# Reading a minibinder interface, one step at a time

Our target is an SMI1/KNR4 family protein from Bacteroidota: MNQIEFIPLIEPATKKGKESDTILSGTSLSNADDWYNYRKSEIEKNYTNFPEPIRKDVYQYKLFDISLEDLERVIKLHIGDTDINESISLFGGYAISKDGTIELFPQCCGLLEEIQIWKSILLEDFEEFYLSEGHPSPLIKRRGREIIIYCKDEFETFYPITIKEEIRLDYKDTKTAFIKLINELKEFSIKLDTLSDKFKTQNLSKIMIWGNNYKV

We start from this 66-residue minibinder: MTREELYEIMREAKERYPRISEDALELMEEMIDAGAMPGEIADALMEVSPYGAVAFMRVFQEWRHR

Folding the sequences together gives this model.
């Protein structure tokens, strides 16, 4: 088992009414069990055998744990009535585990296509980048043999609040873990692409995982 | 951030992401006028137009990070 692991996570779409959202307007910090139970209820209304979230207080689910049947439903709800060939990728992103502890979680409005931004760590002259998907956005910086992820924002607090302001990762080990992630996603893409005909596209995984240009 | 800056972000998002619904644009305007923070605007948009939420936040993040 690697010391560093990238974990692809999604935030599944649900079909919900406005009334449900207004009832649970409290913070997740003070009402974690209420938010968990609400989210679990919404999941059970929309899906048949969905896994548990990566952590009880986080509305994020391991991509690889979701059955193809439930993932088809996730995608149907995600695209709604829109043209799938112009859709954004699935909501979510990439958690980073270090020695079995999840150090970084996707933030609100994150996308699986953030993989394209993370690829910057493979460049020999990589110095820094912001992870621009989601909010707040961490700063990822090369510092010698380390990557330092700065989880600090002028306007917002990173969630969950247990995220350290600085996450230090070995650069070589992080690149190795990222290459492993890329290979796992390529294999998963083959599986996901078996659904492409149902969505009238040739490129379901490219759209839902890798990213399908927003520039039109 | 000023109200004027947020309106510029909304205009750029509309131009770059033409599939943003009129309901999403109306919500952006209402919340900008009410003095909402960018993250609050995105959170509200997730309920109406997730596409609009992403479009808004993408332009906002580019604006502040260059």
């Amino acid at each position: 088992m690697n010391q560093i692991e990238f974990i692809p996570l999604i935030e599944p779409a649900t079909k919900k009414g406005k009334e449900s959202d207004t009832i649970l307007s409290g913070t997740s910090l003070s009402n974690a069990d209420d938010w968990y139970n609400y989210r679990k209820s919404e999941i059970e209304k929309n899906y048949t055998n969905f896994p548990e979230p990566i952590r009880k207080d986080v509305y994020q689910y391991k991509l690889f744990d979701i059955s193809l049947e439930d993932l088809e439903r996730v995608i149907k709800l995600h695209i709604g009535d829109t043209d799938i060939n112009e859709s954004i990728s699935l909501f979510g992103g990439y958690a980073i585990s270090k020695d079995g502890t999840i150090e970084l979680f996707p933030q609100c409005c994150g996308l699986l296509e953030e993989i394209q931004i993370w690829k910057s760590i493979l460049l020999e002259d990589f110095e820094e980048f912001y992870l621009s998907e989601g909010h707040p956005s961490p700063l990822i910086k090369r510092r010698g043999r380390e990557i330092i992820i700065y989880c600090k924002d002028e306007f917002e607090t990173f969630y969950p609040i247990t995220i350290k302001e600085e996450i230090r990762l070995d650069y070589k080990d992080t690149k190795t873990a990222f290459i492993k992630l890329i290979n796992e996603l390529k294999e998963f893409s083959i599986k996901l692409d078996t659904l492409s005909d149902k969505f009238k596209t040739q490129n379901l995984s490219k759209i839902m995982i890798w990213g399908n240009n927003y520039k039109v | 951030m000023t109200r004027e800056e947020l309106y510029e972000i909304m205009r750029e998002a509309k131009e770059r992401y033409p599939r943003i619904s009129e309901d999403a644009l109306e919500l952006m305007e209402e919340m900008i006028d009410a003095g909402a923070m960018p993250g609050e605007i995105a959170d509200a948009l997730m309920e109406v137009s997730p596409y609009g939420a992403v479009a808004f936040m993408r332009v906002f993040q580019e604006w502040r990070h260059r």

The site is mostly loops. The target offers hydrophobic I88, F91, C109 and L111, a stretch from Y130 to H135, an exposed F155, and acidic E86, E113, E133 and D153. The binder meets these mainly with helix 4.

Every structure and binding effect here is a model prediction, not an experimental finding. Each step mutates the best design so far, which we call the template.

## 1. R58I/R64N

We begin with two arginines on binder helix 4: R58 forms salt bridges with target E113 and E133, and R64 with D153. The variant is predicted to bind worse, so we drop it. It has no reliable docked position, plausibly because neither replacement can pair with an acid.

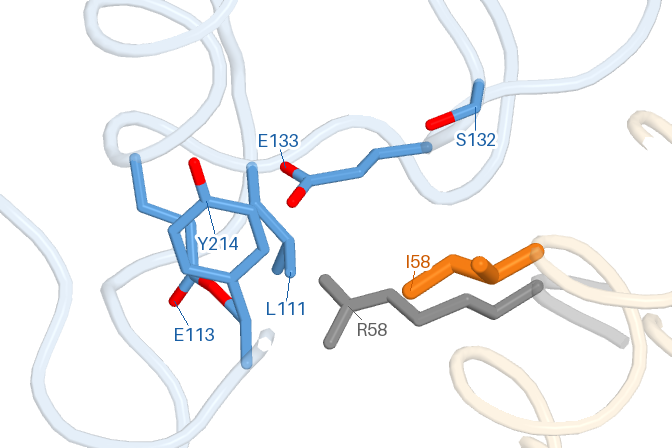
R58I near target E113 and E133, with the old side chain gray, the new one orange and target residues blue. In every panel, a dashed line is a polar contact in that particular model; a bond that most other predictions lack is treated as absent in the text.

## 2. A42F/Y51Q/Q61R

Binder A42 rests on target H135 and Y51 on I88, while Q61 touches S132 and hydrogen-bonds to the G134 backbone. The predicted result is a loss relative to the template. No convincing complex emerges. Crowding at 42 or the missing ring at 51 could be responsible, but we cannot separate the three mutations.

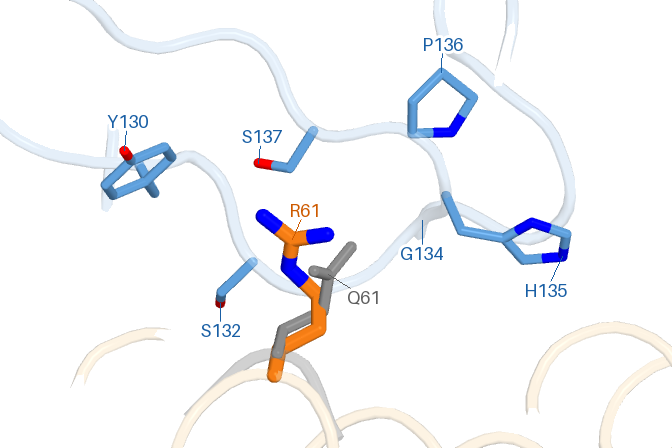
Q61R beside target S132, G134 and H135.

## 3. Y17W

Y17 sits in a binder loop without steady target contact. Between template and variant, the better predicted binder is neither, and the template stays. The tryptophan only grazes target N213, so its larger ring probably finds little to bury.

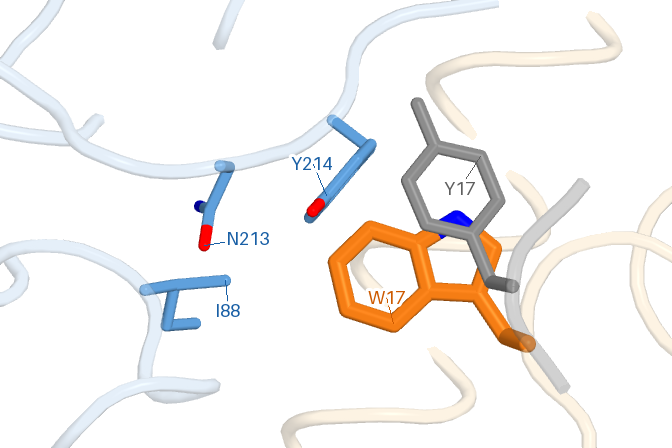
Y17W with target I88, N213 and Y214.

## 4. R16Y/R58K

R16, on binder helix 1, has no regular partner; R58 pairs with target E113 and E133. Honestly, this prediction looks like a wash, and we keep the template. K58 retains both salt bridges, Y16 brushes N213, and binder Y51 picks up target T82 and S87. Positive charge at 58 seems to matter more than which residue supplies it.

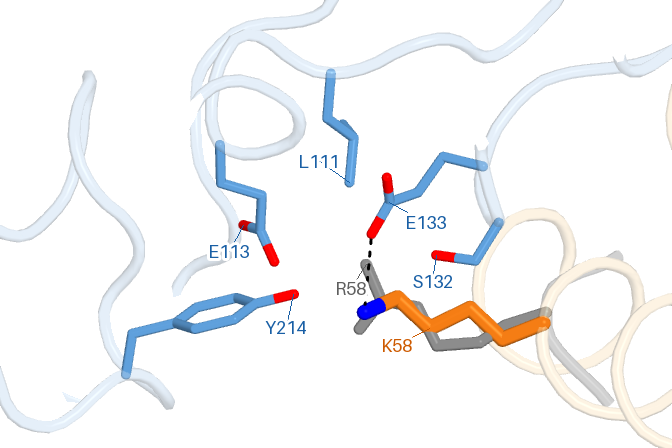
R58K near target E113 and E133.

## 5. M37S/P50V

Binder loop residue M37 lies against target F155, and P50, early in helix 4, against F91. We drop this variant, as its predicted binding is weaker. Its placement becomes uncertain. Serine gives up hydrophobic reach and valine gives up proline's backbone constraint; either could hurt.

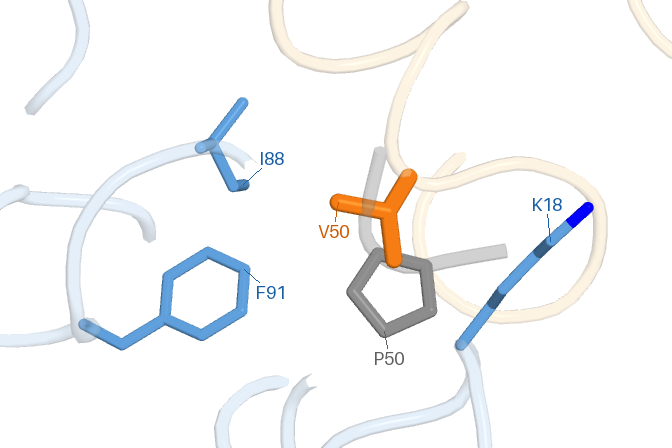
P50V with target K18, I88 and F91.

## 6. P18A/A53E

Binder loop residue P18 makes no lasting contact, and A53, on helix 4, just reaches target C109. Computed binding falls below the template's, so neither mutation stays. There is no dependable complex to inspect. A charge beside the hydrophobic patch may be costly, though a loosened loop is also possible.

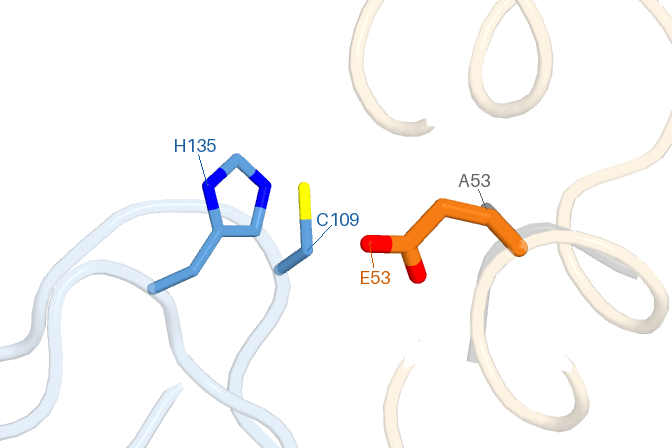
A53E near target C109 and H135.

## 7. Y51F/H65R

On binder helix 4, Y51 leans on target I88 and H65 on Y130. The variant is by far the better predicted binder and becomes our template. R65 still lies against Y130, F51 only skims I88, and binder M1 and F60 now meet target F155. The binder may be settling differently, but these contacts do not tell us which mutation helps.

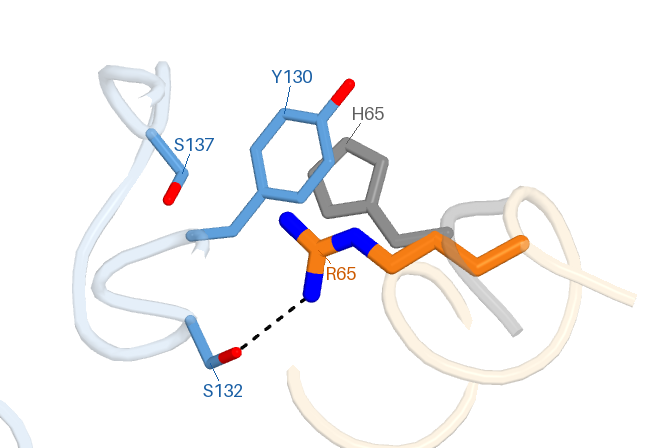
H65R with target Y130, S132 and S137.

## 8. A42S/Q61E/R64N

Binder A42 touches target H135, Q61 bonds to the G134 backbone, and R64 pairs with D153 while touching F155. This looks like a large predicted setback, and the template stands. No reliable binding position remains. Adding a negative charge and removing a positive one probably suits this acidic surface poorly.

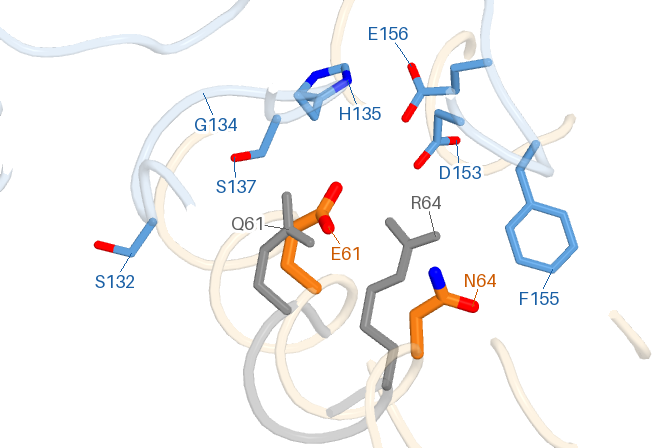
Q61E and R64N with target S132, G134, D153 and F155.

## 9. F56L

F56 belongs to binder helix 4 and has no steady target contact. The variant is predicted to bind better, and we carry it forward. L56 makes no steady contact either, so the interface does not explain the gain. Perhaps leucine improves the binder's internal packing.

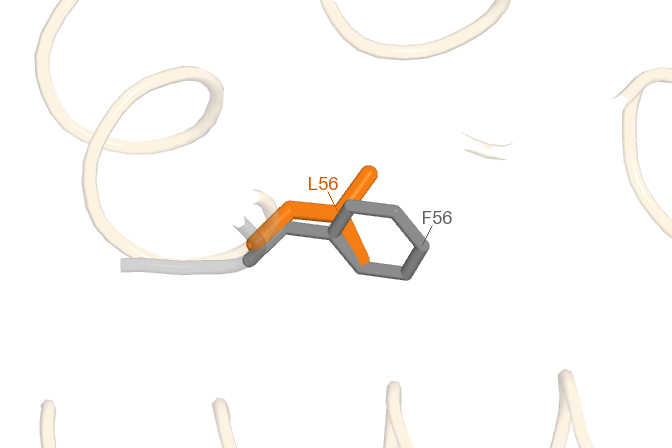
F56L, with no target residue close enough to draw.

## 10. F51N

We return to binder position 51, where the template's phenylalanine rests against target I88. Predicted binding suffers a large loss, so phenylalanine stays. N51 barely reaches T82 and I88, and binder R19 loses its hydrogen bond to the E86 backbone. This single mutation suggests that I88 prefers a large ring to a polar amide, consistent with Y51Q in step 2.

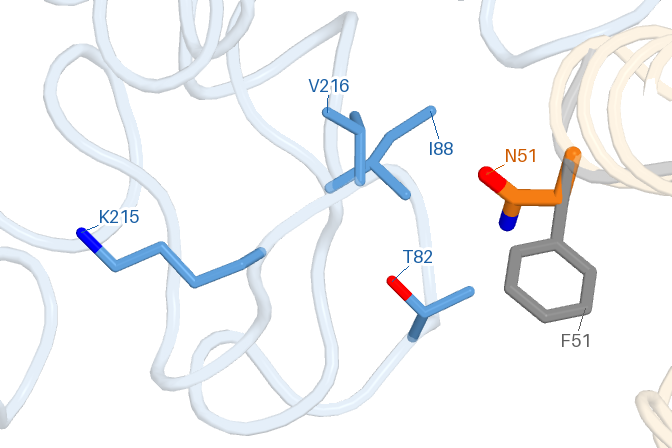
F51N near target T82 and I88.

## 11. Y17A/M46L

Binder Y17 has no stable contact, while M46, on helix 3, sits against target F91 and C109. Of the two designs, the template is the better predicted binder, and it stays. L46 keeps both partners and F51 gains target S87, but the R19 bond to the E86 backbone and the A42 contact with H135 disappear. Either branched leucine or the missing tyrosine might shift the fit.

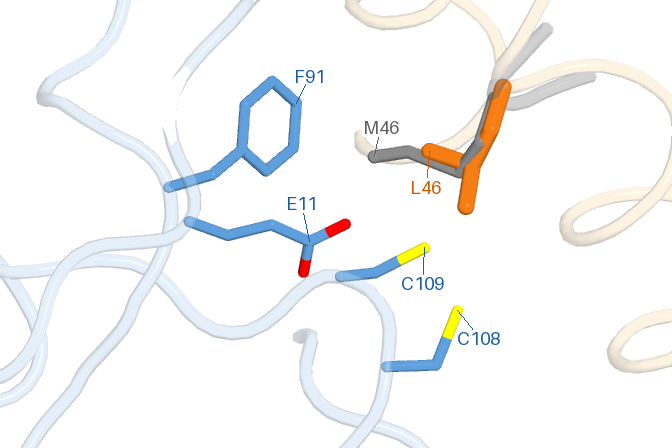
M46L beside target F91, C108 and C109.

## 12. G52A/F60Y/Q61H

All three lie on binder helix 4. G52 and F60 lack steady contacts in this template, and Q61 bonds to the target G134 backbone. The prediction looks like an improvement, giving us a new template.

H61 nestles against S132, E133 and H135 and hydrogen-bonds to the backbones of E133 and G134. Y60 grazes F155, A52 makes no steady contact, and binder A42 leaves H135. Histidine's fit is an attractive explanation, but alanine may also steady the helix, and neither is tested alone.

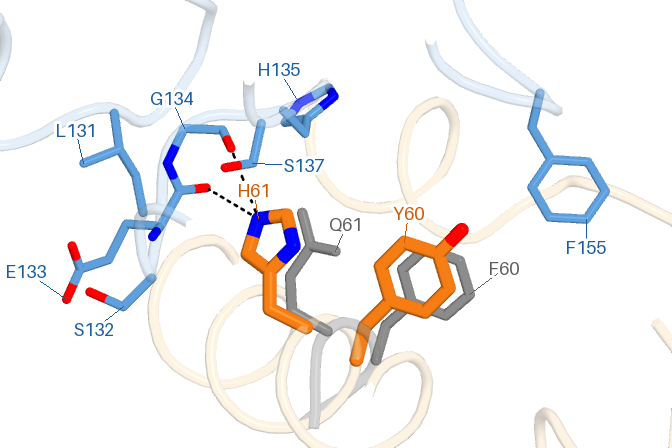
Q61H and F60Y with target S132 through H135, and F155.

## 13. D43W/E47D

On binder helix 3, D43 hydrogen-bonds to target H135, and E47 has no regular partner. Predicted binding is far worse, so we drop the pair. W43 lies against target W35 and C108 instead, and D47 brushes T14 and K15. The new packing may not repay the lost hydrogen bond, although aspartate at 47 could also weaken the helix.

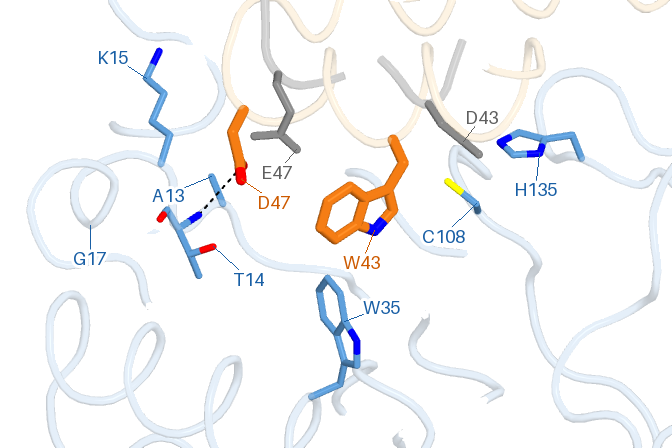
D43W and E47D with target T14, K15, W35, C108 and H135.

## 14. Y60I

Binder Y60 makes only glancing contact with target F155. The result is a large predicted loss against the template, which we retain. The complex is no longer reliably placed, and so light a contact hardly explains that. Since phenylalanine and tyrosine both serve here, an aromatic ring may support the binder's shape in a way that β-branched isoleucine cannot.

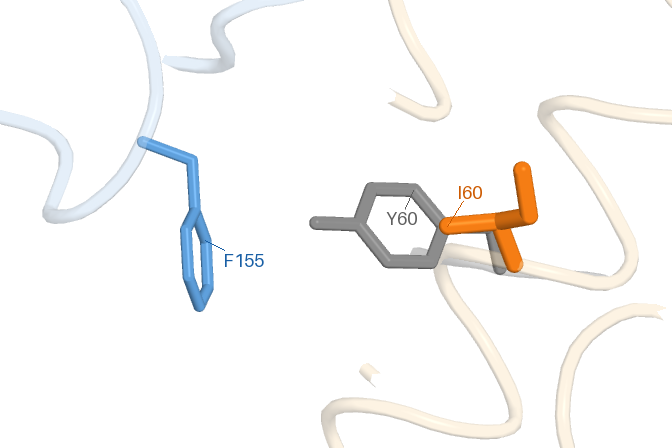
Y60I beside target F155.

## 15. M37L/G39S/M57Q

Binder M37 touches target F155, G39 on helix 3 skims H135 and E156, and M57 on helix 4 lies against E133 and H135. The template is much the better predicted binder, so all three are discarded. No trustworthy complex appears. Lost methionine packing or crowding at 39 could each contribute.

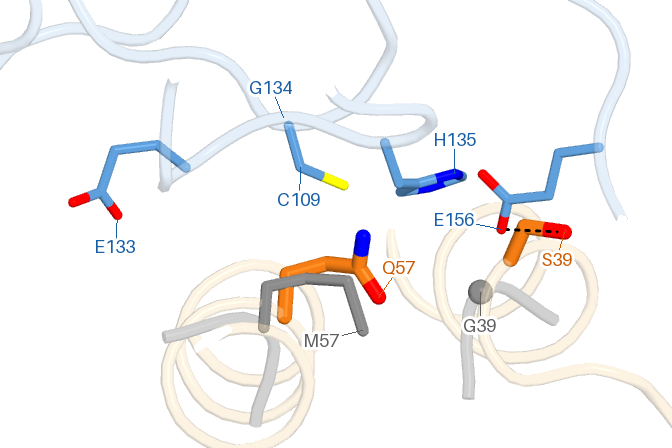
M57Q and G39S with target E133, H135 and E156.

## What this target wants

Our best design comes from step 12 and carries Y51F/G52A/F56L/F60Y/Q61H/H65R. It is predicted to bind far better than the start, with a confidently modelled interface.

Its sequence is: MTREELYEIMREAKERYPRISEDALELMEEMIDAGAMPGEIADALMEVSPFAAVALMRVYHEWRRR

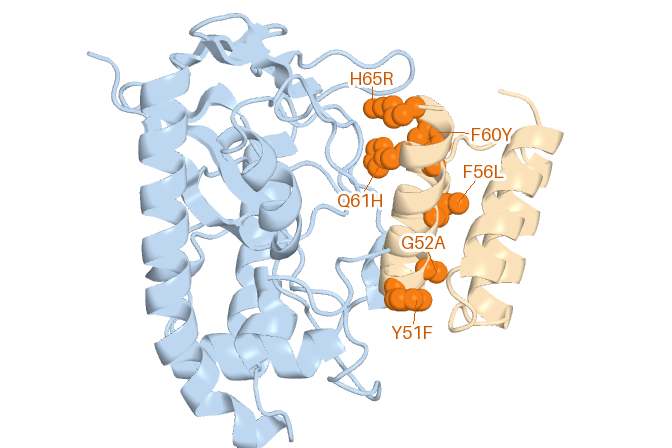
The final complex, with the target pale blue, the binder pale orange and side chains that differ from the start as orange spheres.

The predictions favor a hydrophobic center, with binder M46, P50 and V54 covering the target's I88, F91, C109 and L111 patch, M57 against H135, and M37 against F155. Around it they favor positive charges: binder R19 at target E86, arginine or lysine at 58 between E113 and E133, and R64 at D153. Along the target's Y130 to H135 stretch, the preferred design uses D43 and H61 for hydrogen bonds and R65 for packing.

They also favor aromatic rings at binder positions 51 and 60 and leucine at 56, although none is a prominent contact in the final model. The clearest things to avoid are a small polar residue at 51 and isoleucine at 60. More tentatively, because these mutations come in groups, the predictions argue against removing the positive charges, adding acids at 53 or 61, or replacing D43 or the interface methionines.